Biochemist: Which surface does this antibody Fv cover on its target, bacterial 5-carboxymethyl-2-hydroxymuconate isomerase?

The target: MPHCIIEHSDDLDDQQLINAVFEGTLASGLFEEHDIKTRSQAFIHYQSARSRQSFVHVSAKLLDGRTLQQRAKLSQAILAQLQQLHLSAVSLTVEVLEIETASYAKVVLG

The starting antibody: VH: QVQLVQSGAEVKKPGASVKVSCKASGYNFKDRLIHWVRQAPGQGLEWMGYISPYSDHAKYNEKFKGKATMTSDTSASTAYMELSSLRSDDTAVYYCARMELFILGFPYWGQGTTVTVSS VL: DIVMTQSPSTLSASVGDRVTITCKASQSIYTNLAWYQQKPGKAPKLLISDASTLQSGVPSRFSGSGSGTEFTLTISSLQPDDFATYFCQQVLPLPLTFGQGTKLEIK

Structural biologist: A mostly helical patch. Numbering each chain sequentially, the heavy chain mainly covers target E23 to H34, including acidic E32 and E33, and the light chain mainly covers the helix from K73 to Q84. All structures and binding effects here are computed, with none measured at the bench.

Biochemist: What does heavy S to M at position 55 do?

Structural biologist: The predicted effect is strongly negative. This CDR-H2 serine hydrogen-bonds to target E33, which the bulkier methionine has no hydroxyl to do. That explanation is tentative, since the mutant cannot be placed reliably.

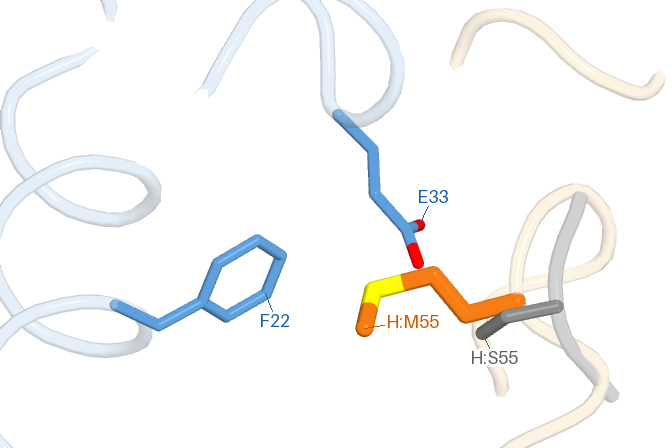
Heavy S (gray) to M (orange) at position 55, overlaid on the earlier pose, with target F22 and E33 (blue). Dashes in these pictures mark polar contacts in a single prediction; only those that persist from model to model count as bonds in the text.

Biochemist: And heavy Y to I at position 50, Y to S at 54 and S to R at 55, with light N to D at 32?

Structural biologist: Also strongly negative, with no dependable pose predicted. Originally, heavy Y50 hydrogen-bonds to target E23, heavy Y54 rests against E33 and H34, heavy S55 bonds to E33, and light N32 to K73 and Q76. No single edit can be blamed.

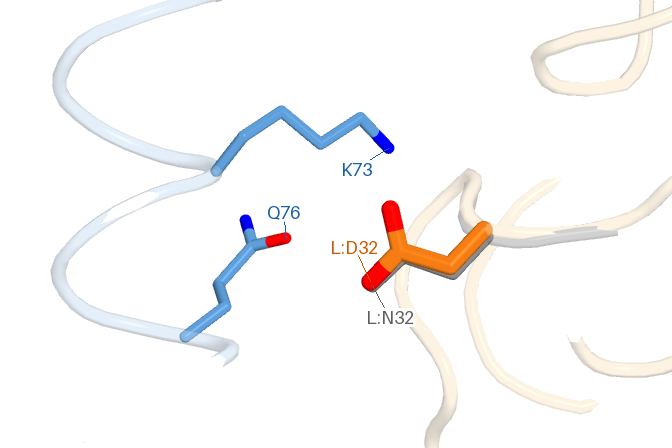
Light N to D at position 32, overlaid on the earlier pose, with target K73 and Q76.

Biochemist: Heavy L to K at position 104?

Structural biologist: A large negative effect is predicted. The CDR-H3 leucine lies against target K73, so lysine may bring two positive charges together, though the mutant's placement is uncertain.

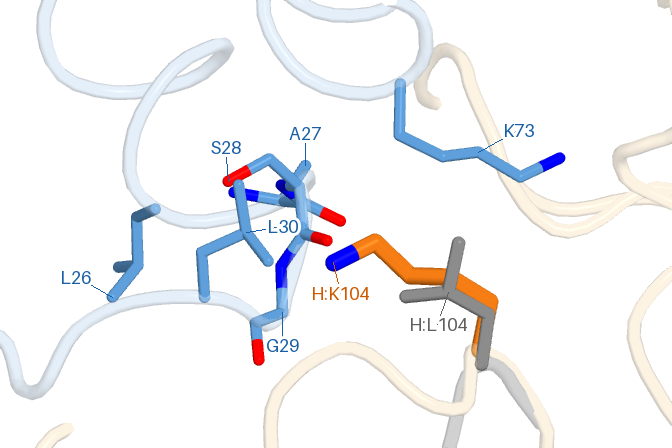
Heavy L to K at position 104, overlaid on the earlier pose, with target G29 and K73.

Biochemist: Heavy F to L at position 102?

Structural biologist: The predicted effect is neutral, so the starting design remains the incumbent. Leucine loses the packing against target L30 but keeps the backbone hydrogen bond with G29, suggesting the ring is dispensable.

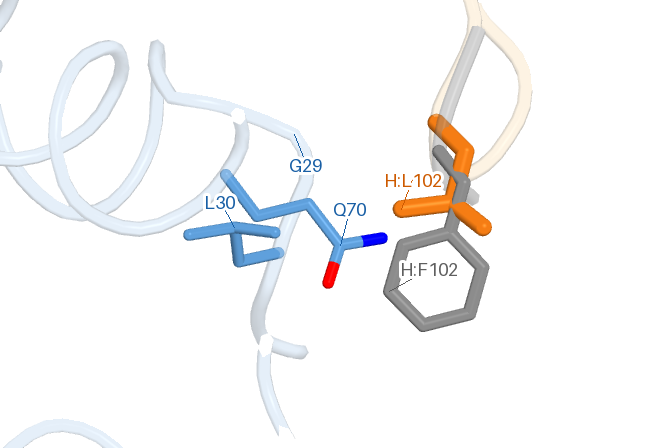
Heavy F to L at position 102, with target G29, L30 and Q70.

Biochemist: Light N to F at position 32?

Structural biologist: The predicted effect is positive, and this mutant becomes the incumbent. In CDR-L1, asparagine's hydrogen bonds to target K73 and Q76 give way to a ring lying across K73, Q76 and A77. Their aliphatic portions plausibly suit a broad nonpolar partner. Meanwhile, light Q27 gains a hydrogen bond to target Q84, and light T31 loses its bond to K73.

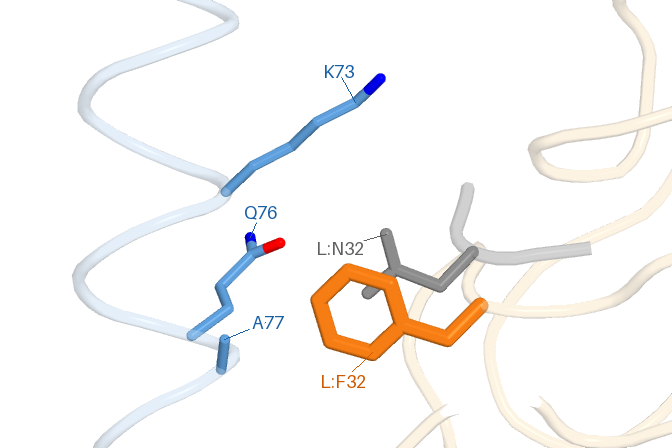
Light N to F at position 32, with target K73, Q76 and A77.

Biochemist: Light Y to V at position 30?

Structural biologist: Its predicted effect is strongly negative. Tyrosine leans on target Q76, which the shorter valine hardly reaches. Heavy Y50 also loses its packing against target E23, and added CDR-H3 contacts with target L30 and Q70 apparently do not compensate.

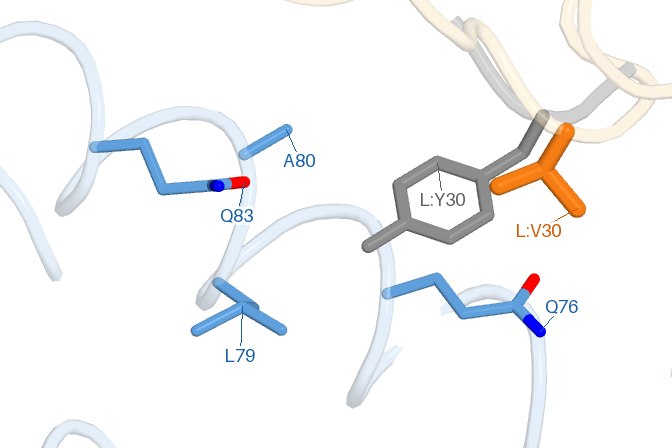
Light Y to V at position 30, with target Q76, L79 and A80.

Biochemist: What about heavy R to E at position 32, M to R at 99 and F to E at 102, plus light Q to L at 55?

Structural biologist: Together their predicted effect is positive, and all four enter the incumbent. Where methionine has no lasting contact, heavy R99 donates hydrogen bonds to the target backbone at L26 and F31. Heavy E102 keeps the backbone bond with target G29 and adds a salt bridge to R66.

Those gains may outweigh the costs: heavy position 32 trades a salt bridge with target E32 for a like-charge pairing, and light Q27 loses its bond to target Q84. Light position 55 has no stable contact either way. Individual contributions remain unresolved.

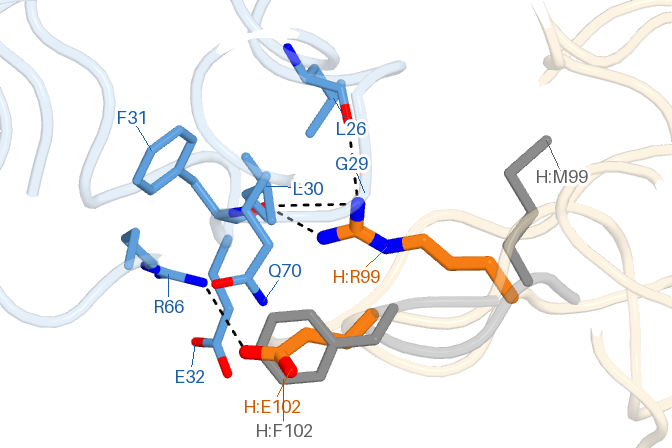
Heavy F to E at position 102 and M to R at 99, with target L26, G29, F31 and R66.

Biochemist: Heavy S to F at position 52 and R to Y at 99, with light F to N at 32 and L to H at 94?

Structural biologist: The prediction is a large negative effect, without a trustworthy pose. The edits remove the heavy S52 hydroxyl that bonds to target E33, the arginine that holds the target backbone, and the light F32 ring. They also replace light L94, which sits against target E23. Any of these could matter.

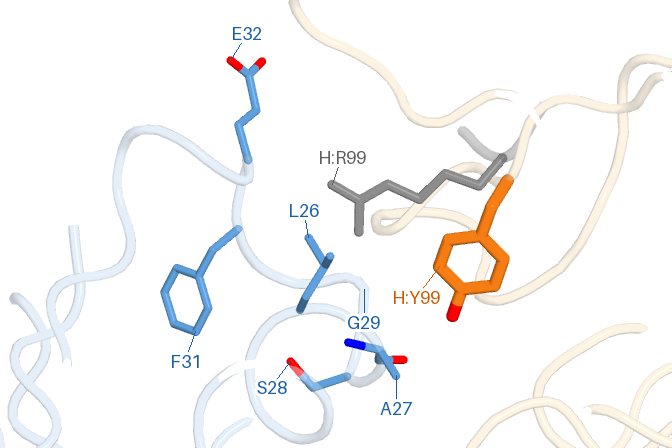
Heavy R to Y at position 99, overlaid on the earlier pose, with target L26 and F31.

Biochemist: Light F to L at position 32?

Structural biologist: The predicted effect is negative. Leucine only grazes target K73 and A77 and loses Q76, so being hydrophobic seems insufficient without the ring's breadth.

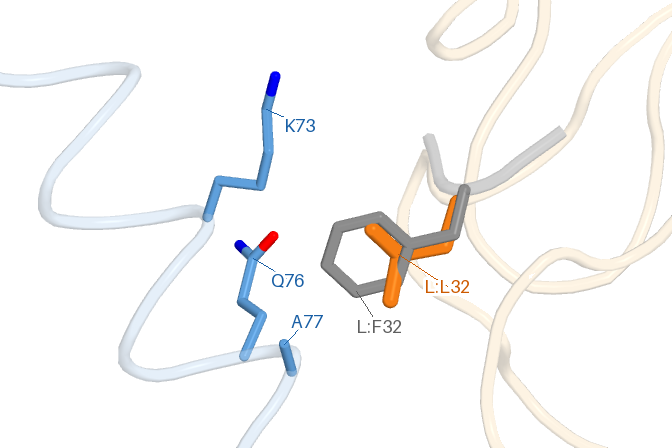
Light F to L at position 32, with target K73, Q76 and A77.

Biochemist: Heavy L to V at position 104?

Structural biologist: This has a positive predicted effect, and valine joins the incumbent. It merely brushes target K73, where leucine packs. The light L94 backbone gains a hydrogen bond to target Q84, while light F32 and L92 stop packing against target Q76 and A27, respectively. A smaller residue may let the interface resettle, but the contacts do not clearly explain the gain.

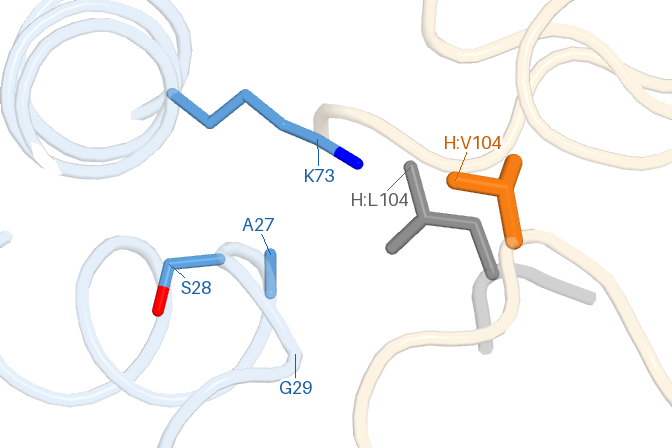
Heavy L to V at position 104, with target A27, S28, G29 and K73.

Biochemist: And light F to L at position 32 in this background?

Structural biologist: Here the predicted effect is strongly negative. Leucine still meets target K73 but loses the ring's contact with A77, and the bond from light L94 to target Q84 disappears. The ring may matter more alongside heavy V104.

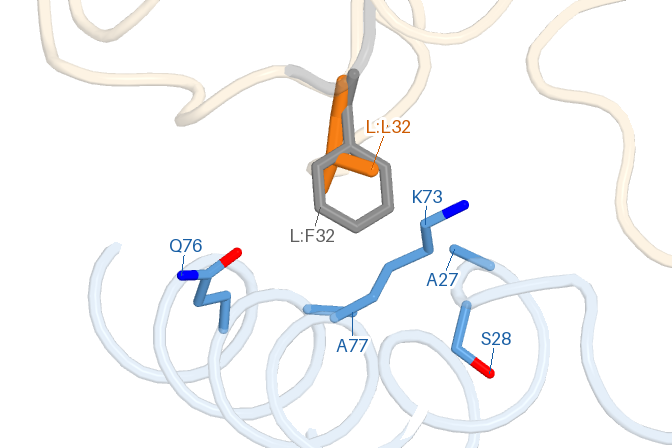
Light F to L at position 32, with target A27, K73, Q76 and A77.

Biochemist: Light P to N at position 93?

Structural biologist: The effect is predicted to be neutral, so proline stays. It packs against target Q81 and Q84, while asparagine hydrogen-bonds to Q81 and still rests on Q84. New bonds link heavy E102 to target Q70 and the light L92 backbone to Q81, but light L94 loses its Q81 bond and heavy Y50 its E23 packing. The exchanges seem to cancel.

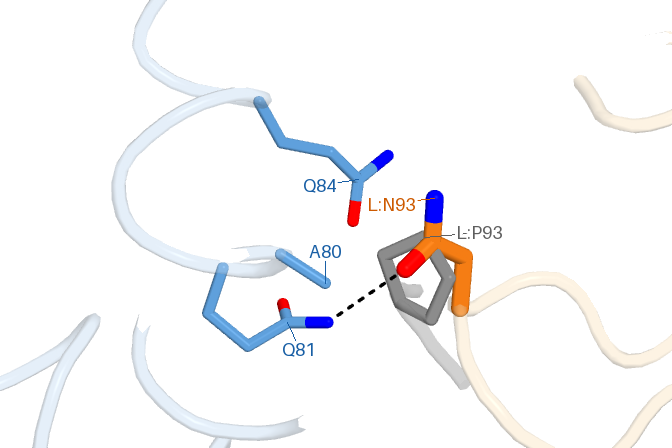
Light P to N at position 93, with target A80, Q81 and Q84.

Biochemist: Heavy S to N at position 52, S to Y at 55 and R to K at 99, with light L to G at 94?

Structural biologist: Their combined predicted effect is strongly negative, and no convincing pose emerges. Both serines that bond to target E33 go, lysine may not reproduce arginine's bonds to the target backbone, and glycine has no side chain to set against target E23. These possible causes cannot be separated.

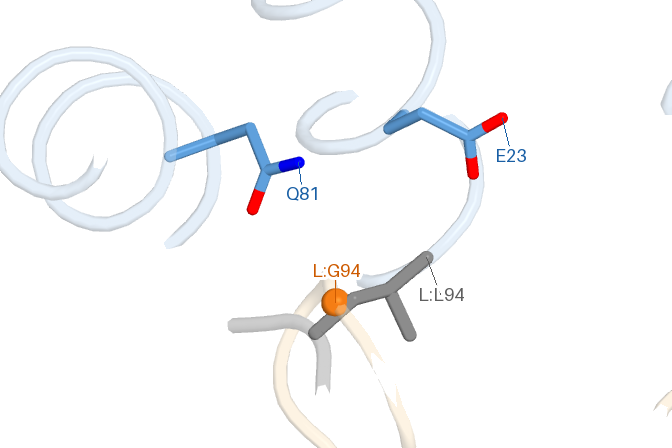
Light L to G at position 94, with target E23 and Q81.

Biochemist: Heavy E to R at position 32, E to G at 102 and V to L at 104, with light F to N at 32?

Structural biologist: A strongly negative effect is predicted. Heavy R32 regains its salt bridge with target E32, heavy L104 its packing against K73, and light N32 its bonds to K73 and Q76. However, the bridge to target R66 and the ring's contact with A77 vanish, and heavy R99 shifts from the target backbone at L26 and F31 to A27. The restored contacts apparently cannot cover these losses.

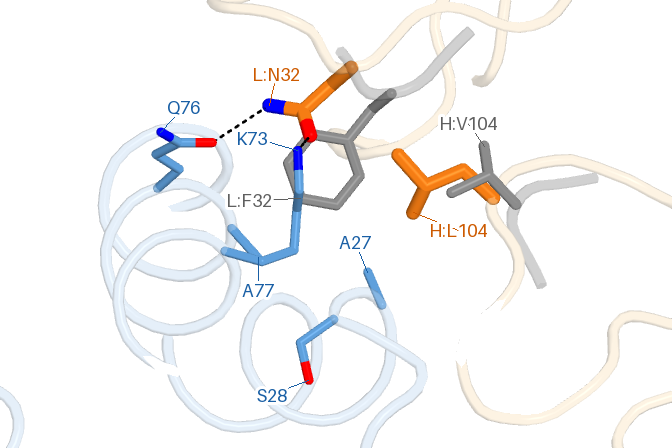
Light F to N at position 32 and heavy V to L at 104, with target K73, Q76 and A77.

Biochemist: Light F to S at position 32?

Structural biologist: The predicted effect is negative. Whereas the ring covers target K73 and A77, serine scarcely reaches K73. Heavy R99 again moves from target L26 and F31 to A27, suggesting that this light position influences how the heavy chain sits.

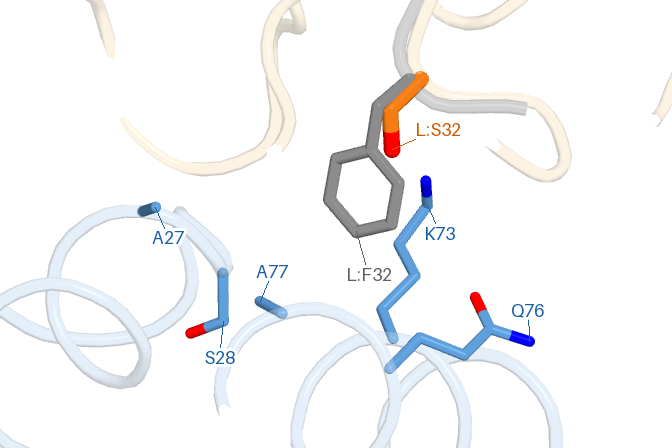
Light F to S at position 32, with target A27, K73 and A77.

Biochemist: Light Y to S at position 30?

Structural biologist: That gives a negative predicted effect. Serine hydrogen-bonds to target Q76 in place of tyrosine's packing, and light L94 loses its bond to target Q84. As with valine, a small side chain seems a poor substitute for the ring.

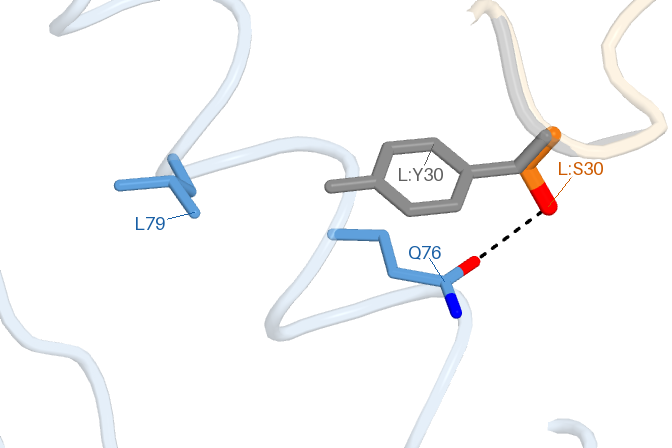
Light Y to S at position 30, with target Q76 and L79.

Biochemist: Which design comes out ahead overall?

Structural biologist: The incumbent carrying heavy E32, R99, E102 and V104 with light F32 and L55. Against the start, the predicted effect is strongly positive, and the interface is modelled with confidence.

Its sequence: VH: QVQLVQSGAEVKKPGASVKVSCKASGYNFKDELIHWVRQAPGQGLEWMGYISPYSDHAKYNEKFKGKATMTSDTSASTAYMELSSLRSDDTAVYYCARRELEIVGFPYWGQGTTVTVSS VL: DIVMTQSPSTLSASVGDRVTITCKASQSIYTFLAWYQQKPGKAPKLLISDASTLLSGVPSRFSGSGSGTEFTLTISSLQPDDFATYFCQQVLPLPLTFGQGTKLEIK

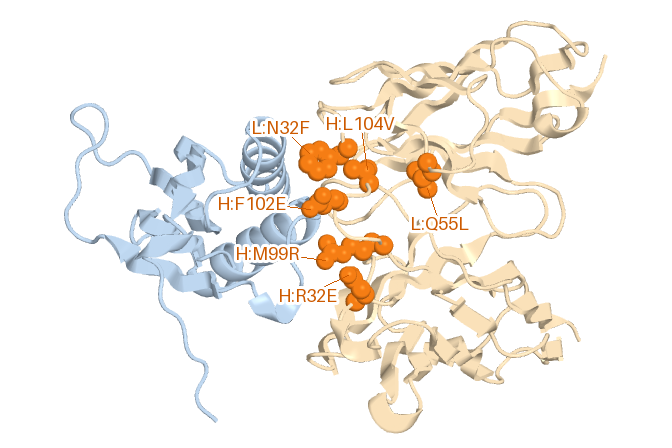
The final complex, with the target pale blue, the binder pale orange and the changed side chains as orange spheres.

Biochemist: So what does this target want from a binder?

Structural biologist: On the light chain, the predictions favor aromatic rings at positions 30 and 32, against target Q76, K73 and A77. Around them, light D50 pairs with target K73, and light L92 to L94 follow the same helix, with asparagine tolerated at 93.

On the heavy chain, they favor valine at 104 over leucine or lysine, and keeping small hydroxyl side chains at 52 and 55 for target E33, alongside tyrosines at 50 and 54. Of those four CDR-H2 positions, only 55 is tested alone. Arginine at 99 for the target backbone and glutamate at 102 for target R66 are favored as part of a group of edits.

They argue against shrinking either light ring, placing lysine beside target K73, or putting bulk at heavy 55. The salt bridge to target E32 appears expendable when the rest of the interface compensates.